The target was a SET domain-containing protein from Clupeocephala.

Target sequence: MEMSATRPQRAKRNAKQDAAYYCSLGKDKEGFEAKYIDSFKGRGVFSCRPFEKGDFLFEYRGEVITKKEQENRERIYHNALKVFMFDFQFNGQQLCVDAAREDGSLGRLVNDDEVNPNSKIKVTRVDGRPHLCLFAIKDIGSGEEITYNYGNSDWPWRSKVVI

Starting nanobody sequence: QVQLVETGGGLVQAGGSLRLSCAASGSTSSTFKYGWFRQAPGKEREFVATIIVDDGSTYYADSVKGRFTISRDNGKNMVYLQMHSLKPEDTAIYYCAARAVTYSSGGRALSYWGQGTQVTVSS

All structures and effects described here were predicted by computation, and none was measured in an experiment.

The first candidate put glycine in place of Ser111, in the binder's CDR3 (numbered sequentially, not by an antibody scheme). The starting design, which served as the baseline, had no reliable placement on the target, so the serine had no assignable contacts. The predicted outcome was a loss of affinity. The glycine version could not be placed reliably either, leaving no contacts to explain the loss.

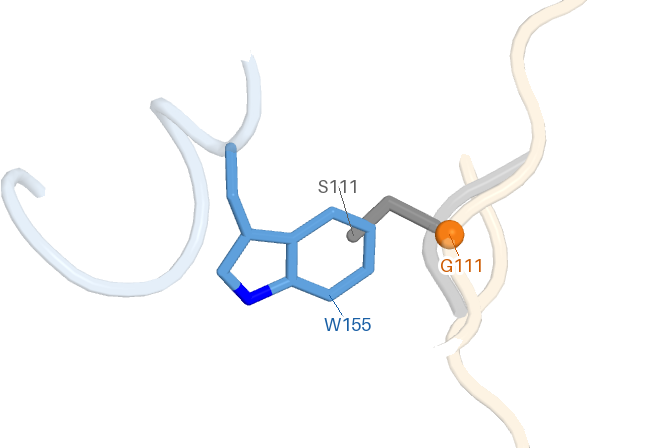
Glycine in place of Ser111, with the old binder laid onto the new pose, the old side chain in gray, the new residue in orange and target Trp155 in blue. Dashes in these pictures mark polar contacts in a single prediction; the text counts only contacts that most of the models share.

The next candidate had phenylalanine in place of the same Ser111. Compared with the baseline, it showed a gain in predicted affinity, and it became the new baseline. The binder now took a defined pose, with Phe111 against target Phe40, Lys41, Asn111 and Asp112. A large ring probably supplied an anchoring surface among these loop residues that serine and glycine lacked.

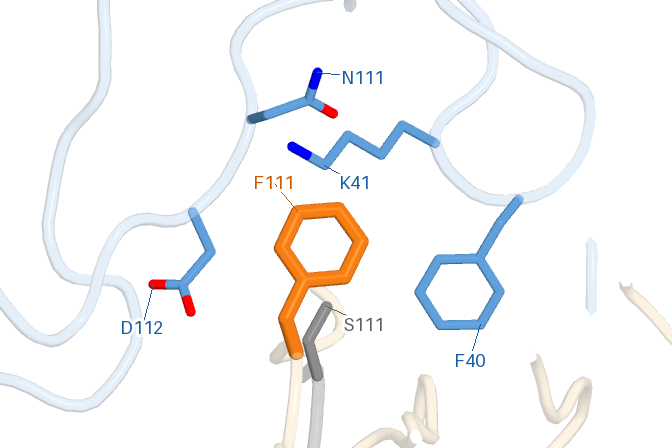
Phenylalanine in place of Ser111, with target Phe40, Lys41, Asn111 and Asp112.

Leucine was then tried in place of Phe111, whose ring lay against that patch around target Phe40 and Asp112. The computed verdict was strongly destabilizing for binding, and phenylalanine stayed. The binder no longer had a dependable pose. Leucine is hydrophobic too, which suggested that the site favored the broad, flat face of an aromatic ring over a shorter, branched side chain.

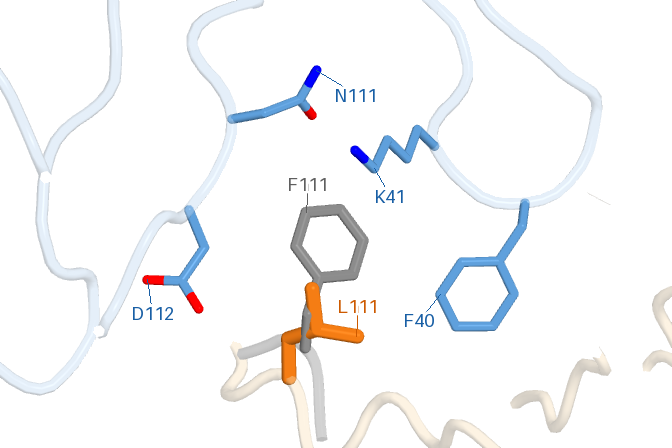
Leucine in place of Phe111, with target Phe40, Lys41, Asn111 and Asp112.

Another candidate carried proline in place of Ala109, a CDR3 residue that rested on Val83 in a target helix. The expected effect was that binding became neither appreciably stronger nor weaker, so the baseline kept alanine. Proline rested on the same valine, while a hydrogen bond from binder Asp54 to target His78 disappeared. The loop apparently accommodated proline's restricted backbone.

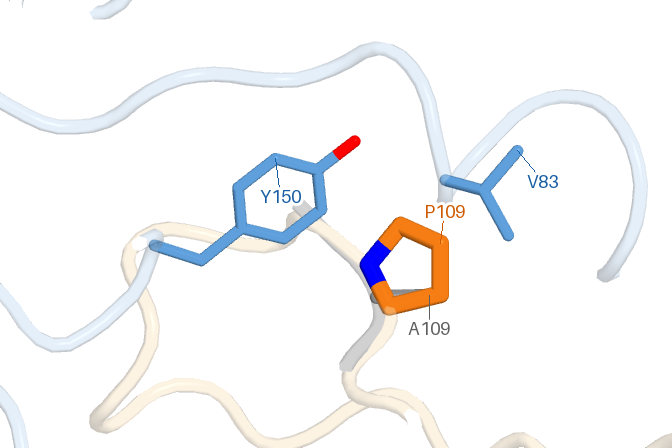
Proline in place of Ala109, with target Val83 and Tyr150.

Phenylalanine in place of Tyr103 removed the hydroxyl from a CDR3 side chain that touched target Val161. Predicted affinity was roughly maintained, and the change was not adopted. The phenylalanine made no consistent contact with the target, suggesting that the contact with Val161, near the end of the target chain, contributed little.

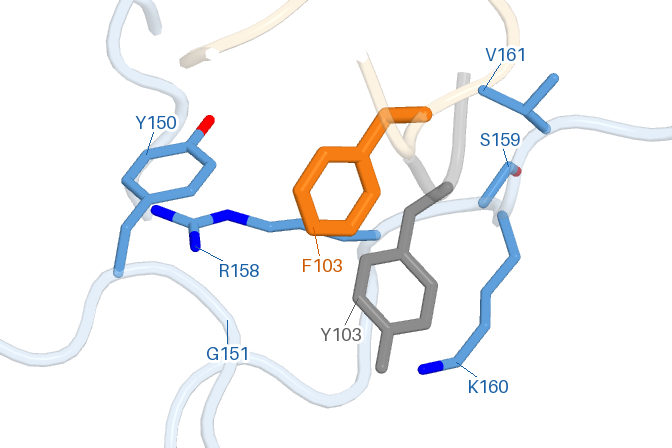
Phenylalanine in place of Tyr103, with target Tyr150, Arg158, Lys160 and Val161.

Asparagine was put in place of Arg108 in CDR3. The arginine lay against target Tyr60 and Tyr150 and hydrogen-bonded to both, as well as to the backbone of target Val83, Arg108 and Val110. Built into the baseline, the change left modelled binding about the same, and arginine was retained. Asparagine only grazed target Tyr60, Lys82, Val83, Met85, Phe86 and Tyr148, while binder Val101 gained contact with target Asn79. The contacts did not explain why giving up such a network cost so little.

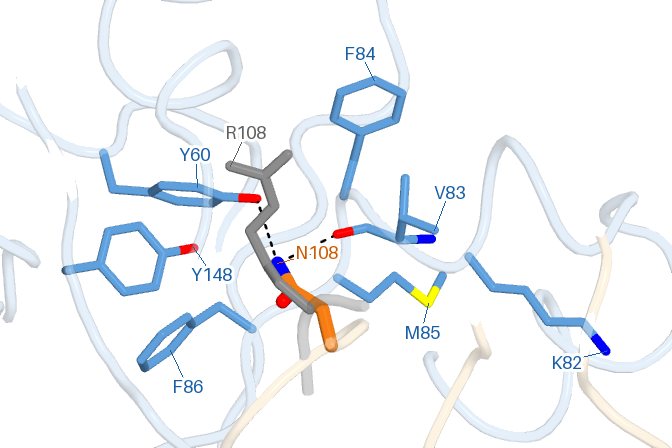
Asparagine in place of binder Arg108, with target Tyr60, Lys82 through Phe86, and Tyr148.

In CDR2, leucine went in place of Thr50, which sat against target Ser39 and Phe40. The predicted outcome was a large loss of affinity, and threonine stayed. No trustworthy pose remained. One plausible reading was that the larger leucine crowded target Phe40, which binder Phe111 also touched, although loss of the threonine hydroxyl could have mattered as well.

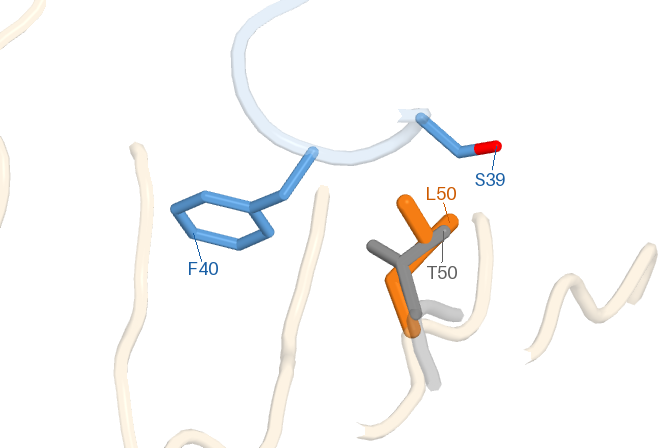
Leucine in place of Thr50, with target Ser39 and Phe40.

Leucine in place of Gly106 added a side chain where CDR3 only brushed target Gln70, Glu74, Met85, Phe86 and Asp87. Relative to the baseline, this binder showed essentially no change in computed affinity and was not carried forward. The leucine leaned on target Arg158. There seemed to be room for an uncharged side chain, but little to gain from it.

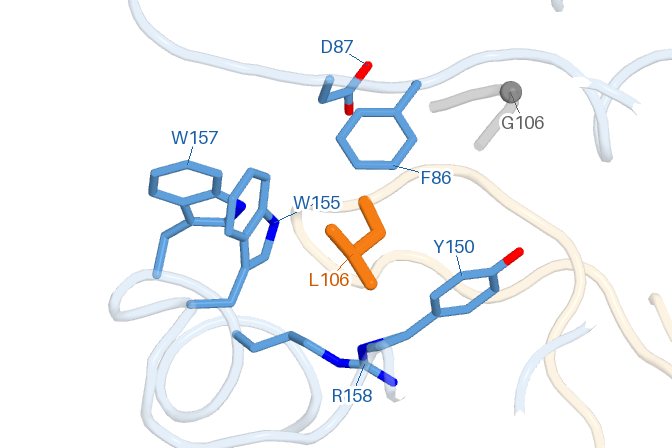
Leucine in place of Gly106, with the old binder laid onto the new pose and target Phe86, Asp87, Trp155 and Arg158 shown.

In CDR1, aspartate was tried in place of Phe32, which contacted target Val83. The change was predicted to destabilize binding and was dropped. The binder could no longer be positioned with confidence. A short, charged side chain was probably a poor partner for the valine, since it offers little nonpolar surface and is costly to shield from water.

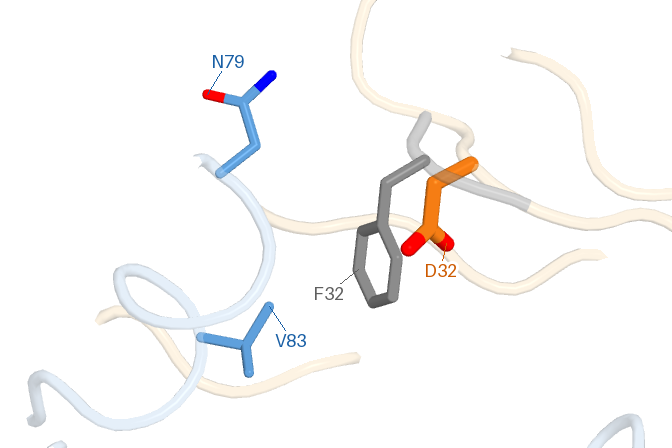
Aspartate in place of Phe32, with target Asn79 and Val83.

Tyrosine in place of Phe111 added a hydroxyl to the CDR3 ring that met target Phe40, Lys41, Asn111 and Asp112. The expected effect was stronger binding, and this candidate became the baseline. Tyr111 kept target Phe40 and Asp112 and reached Tyr150. Binder Phe32, Arg99 and Val101 gained contacts with target Ala80, Val83 and Asn79, respectively, while binder Lys33 lost a hydrogen bond to the backbone of target Ser39. No hydrogen bond was seen for the new hydroxyl, so the benefit may have come from better seating across the interface.

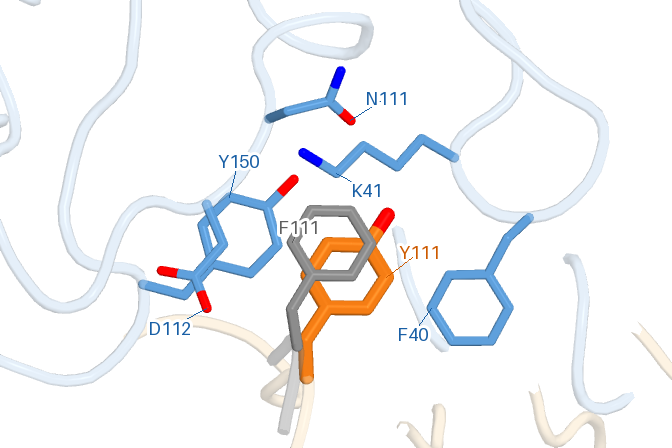
Tyrosine in place of Phe111, with target Phe40, Lys41, Asn111, Asp112 and Tyr150.

The following candidate had valine in place of Leu110, a CDR3 residue lying against target Tyr150. With the baseline as reference, predicted affinity decreased, and leucine was kept. Valine found no lasting contact, and the pose shifted. Binder Arg99 moved from target Val83 to Phe40, and the backbone hydrogen bond with target Asp87 passed from binder Gly107 to Gly106. Binder Arg108 lost its hydrogen bond to target Tyr60, while binder Lys33 regained its bond to target Ser39. Valine was probably too short to reach Tyr150 and hold the loop in position.

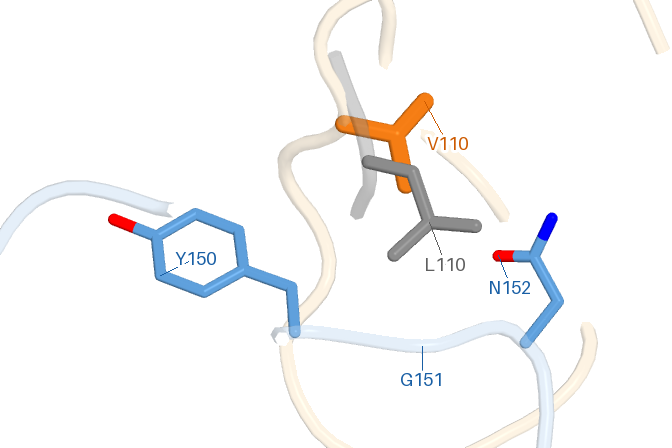
Valine in place of Leu110, with target Tyr150, Gly151 and Asn152.

Tryptophan went in place of Ser105, a CDR3 residue in faint contact with target Trp157 and Arg158. Introduced into the baseline, the change loosened modelled binding and was set aside. The tryptophan spread over target Asp87, Phe88, Gln94, Trp157 and Arg158, but binder Phe32 lost contact with target Ala80. Accommodating the bulky ring may have disturbed the fit elsewhere by more than the added contact was worth.

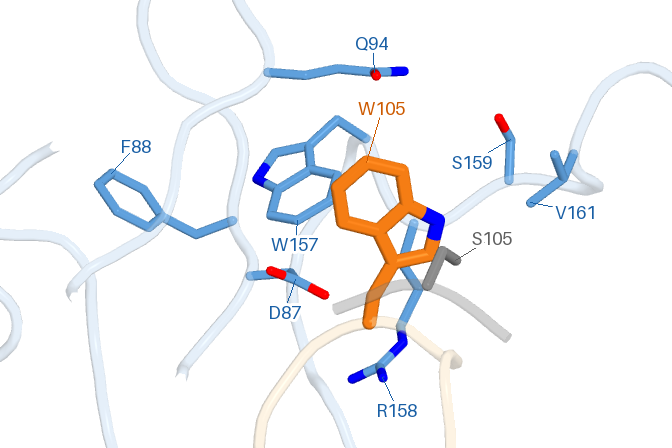
Tryptophan in place of Ser105, with target Asp87, Phe88, Gln94, Trp157 and Arg158.

Valine was next put in place of Gly107, where the CDR3 backbone hydrogen-bonded to the backbone of Asp87 in a target strand. The prediction was a loss of affinity, so glycine remained. Valine contacted target Phe86, Tyr148 and Tyr150, and the Asp87 bond moved to binder Gly106. Binder Arg108 left target Tyr60 and the Val83 backbone for a salt bridge with Glu74 and contact with Lys82. A branched side chain probably forced the loop into a less favorable alignment with the strand.

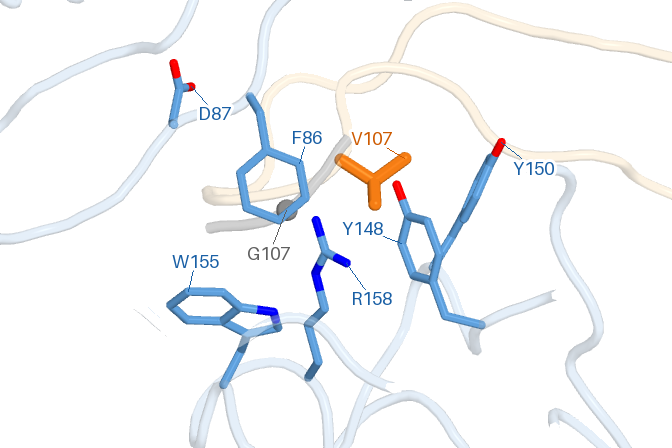
Valine in place of Gly107, with target Phe86, Asp87, Tyr148 and Tyr150.

Aspartate was tried in place of Gly106, whose backbone in this baseline hydrogen-bonded to target Arg158. The resulting binder showed a large loss of predicted affinity and was not kept. The aspartate only skimmed target Asp87, Tyr150 and Gly151, the pose moved, and binder Tyr111 lost contact with target Tyr150. Since leucine had been tolerated here in an earlier baseline, charge was a likelier cause than size, perhaps through repulsion from Asp87.

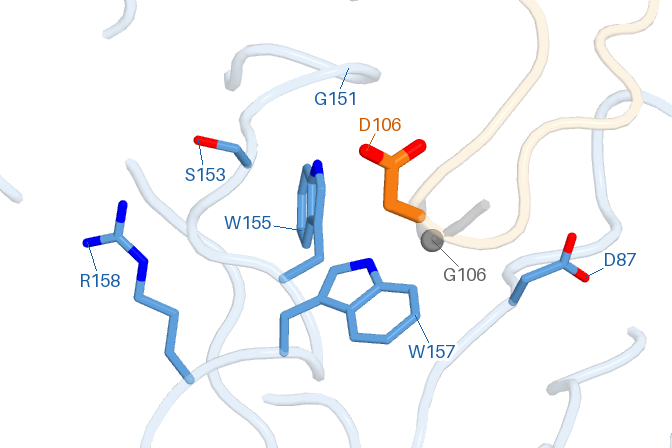
Aspartate in place of Gly106, with target Asp87, Gly151, Trp155 and Arg158.

Proline in place of Ala109 came up again, now alongside binder Tyr111, with the alanine still resting on target Val83. The computed verdict was stabilizing for binding, and the candidate became the baseline. Proline touched the same valine, so the contacts did not explain the gain. It may have stiffened CDR3 in a shape that suited the Tyr111 pose, which would fit its lack of effect alongside Phe111.

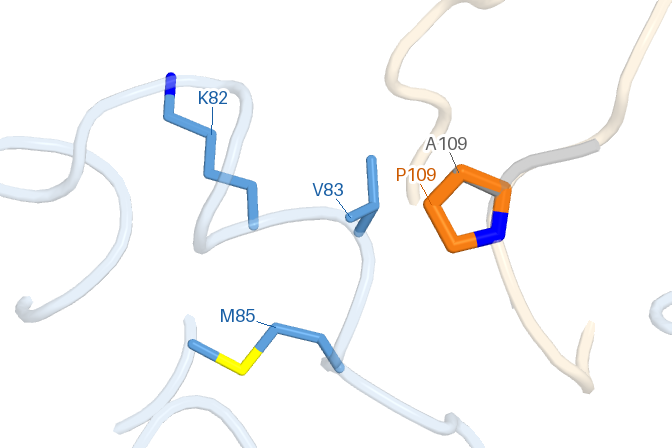
Proline in place of Ala109, with target Lys82, Val83 and Met85.

Arginine went in place of Gly106, which now made only glancing contact with target Asp87, Tyr150, Gly151 and Trp155. The expected effect was much weaker binding, and glycine stayed. The binder had no credible pose. With both charges disfavored and leucine tolerated, this position seemed unsuited to a charged group, possibly because both Asp87 and Arg158 of the target lay nearby.

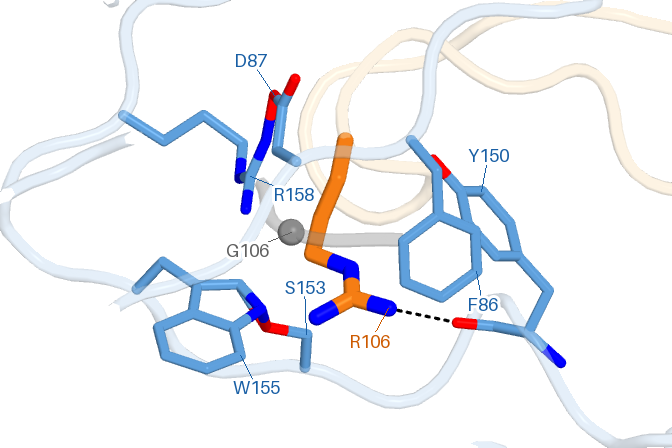
Arginine in place of Gly106, with target Asp87, Tyr150, Trp155 and Arg158.

The best design overall carried tyrosine in place of Ser111 and proline in place of Ala109. It was predicted to bind far better than the starting nanobody, and its interface was modelled with confidence.

Final sequence: QVQLVETGGGLVQAGGSLRLSCAASGSTSSTFKYGWFRQAPGKEREFVATIIVDDGSTYYADSVKGRFTISRDNGKNMVYLQMHSLKPEDTAIYYCAARAVTYSSGGRPLYYWGQGTQVTVSS

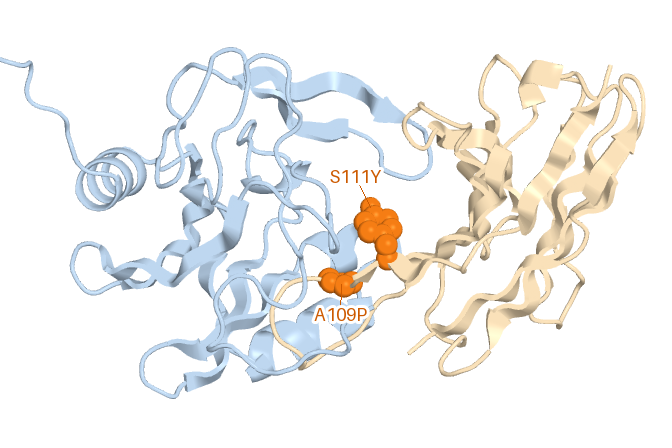
The whole final complex, with the target in pale blue, the binder in pale orange and the side chains that differ from the start as orange spheres.

Taken together, the predictions favored an aromatic ring at binder position 111, with tyrosine the best of those tried, spanning target Phe40, Asp112 and Tyr150. Target Phe40 was also surrounded by binder Lys33, Thr50, Ala97 and the framework residues Phe37 and Phe47. Of these only Thr50 was varied, and the small threonine was much preferred to leucine. The target helix around Asn79 and Val83 was met by binder Phe32, Arg99, Val101 and Pro109. There the predictions favored a hydrophobic ring over an acid at 32, and proline at 109 once Tyr111 was present.

Along the rest of CDR3, they favored glycine at 107 for backbone pairing with target Asp87, and leucine's reach at 110 toward target Tyr150. Binder Arg108 bonded to target Tyr60 and Tyr150, yet asparagine did about as well in an earlier baseline, as did phenylalanine at 103. The changes to avoid, according to the predictions, were glycine or leucine at 111, either charge at 106, a shorter side chain at 110, and added bulk at 50, 105 or 107, even where that bulk made new contacts.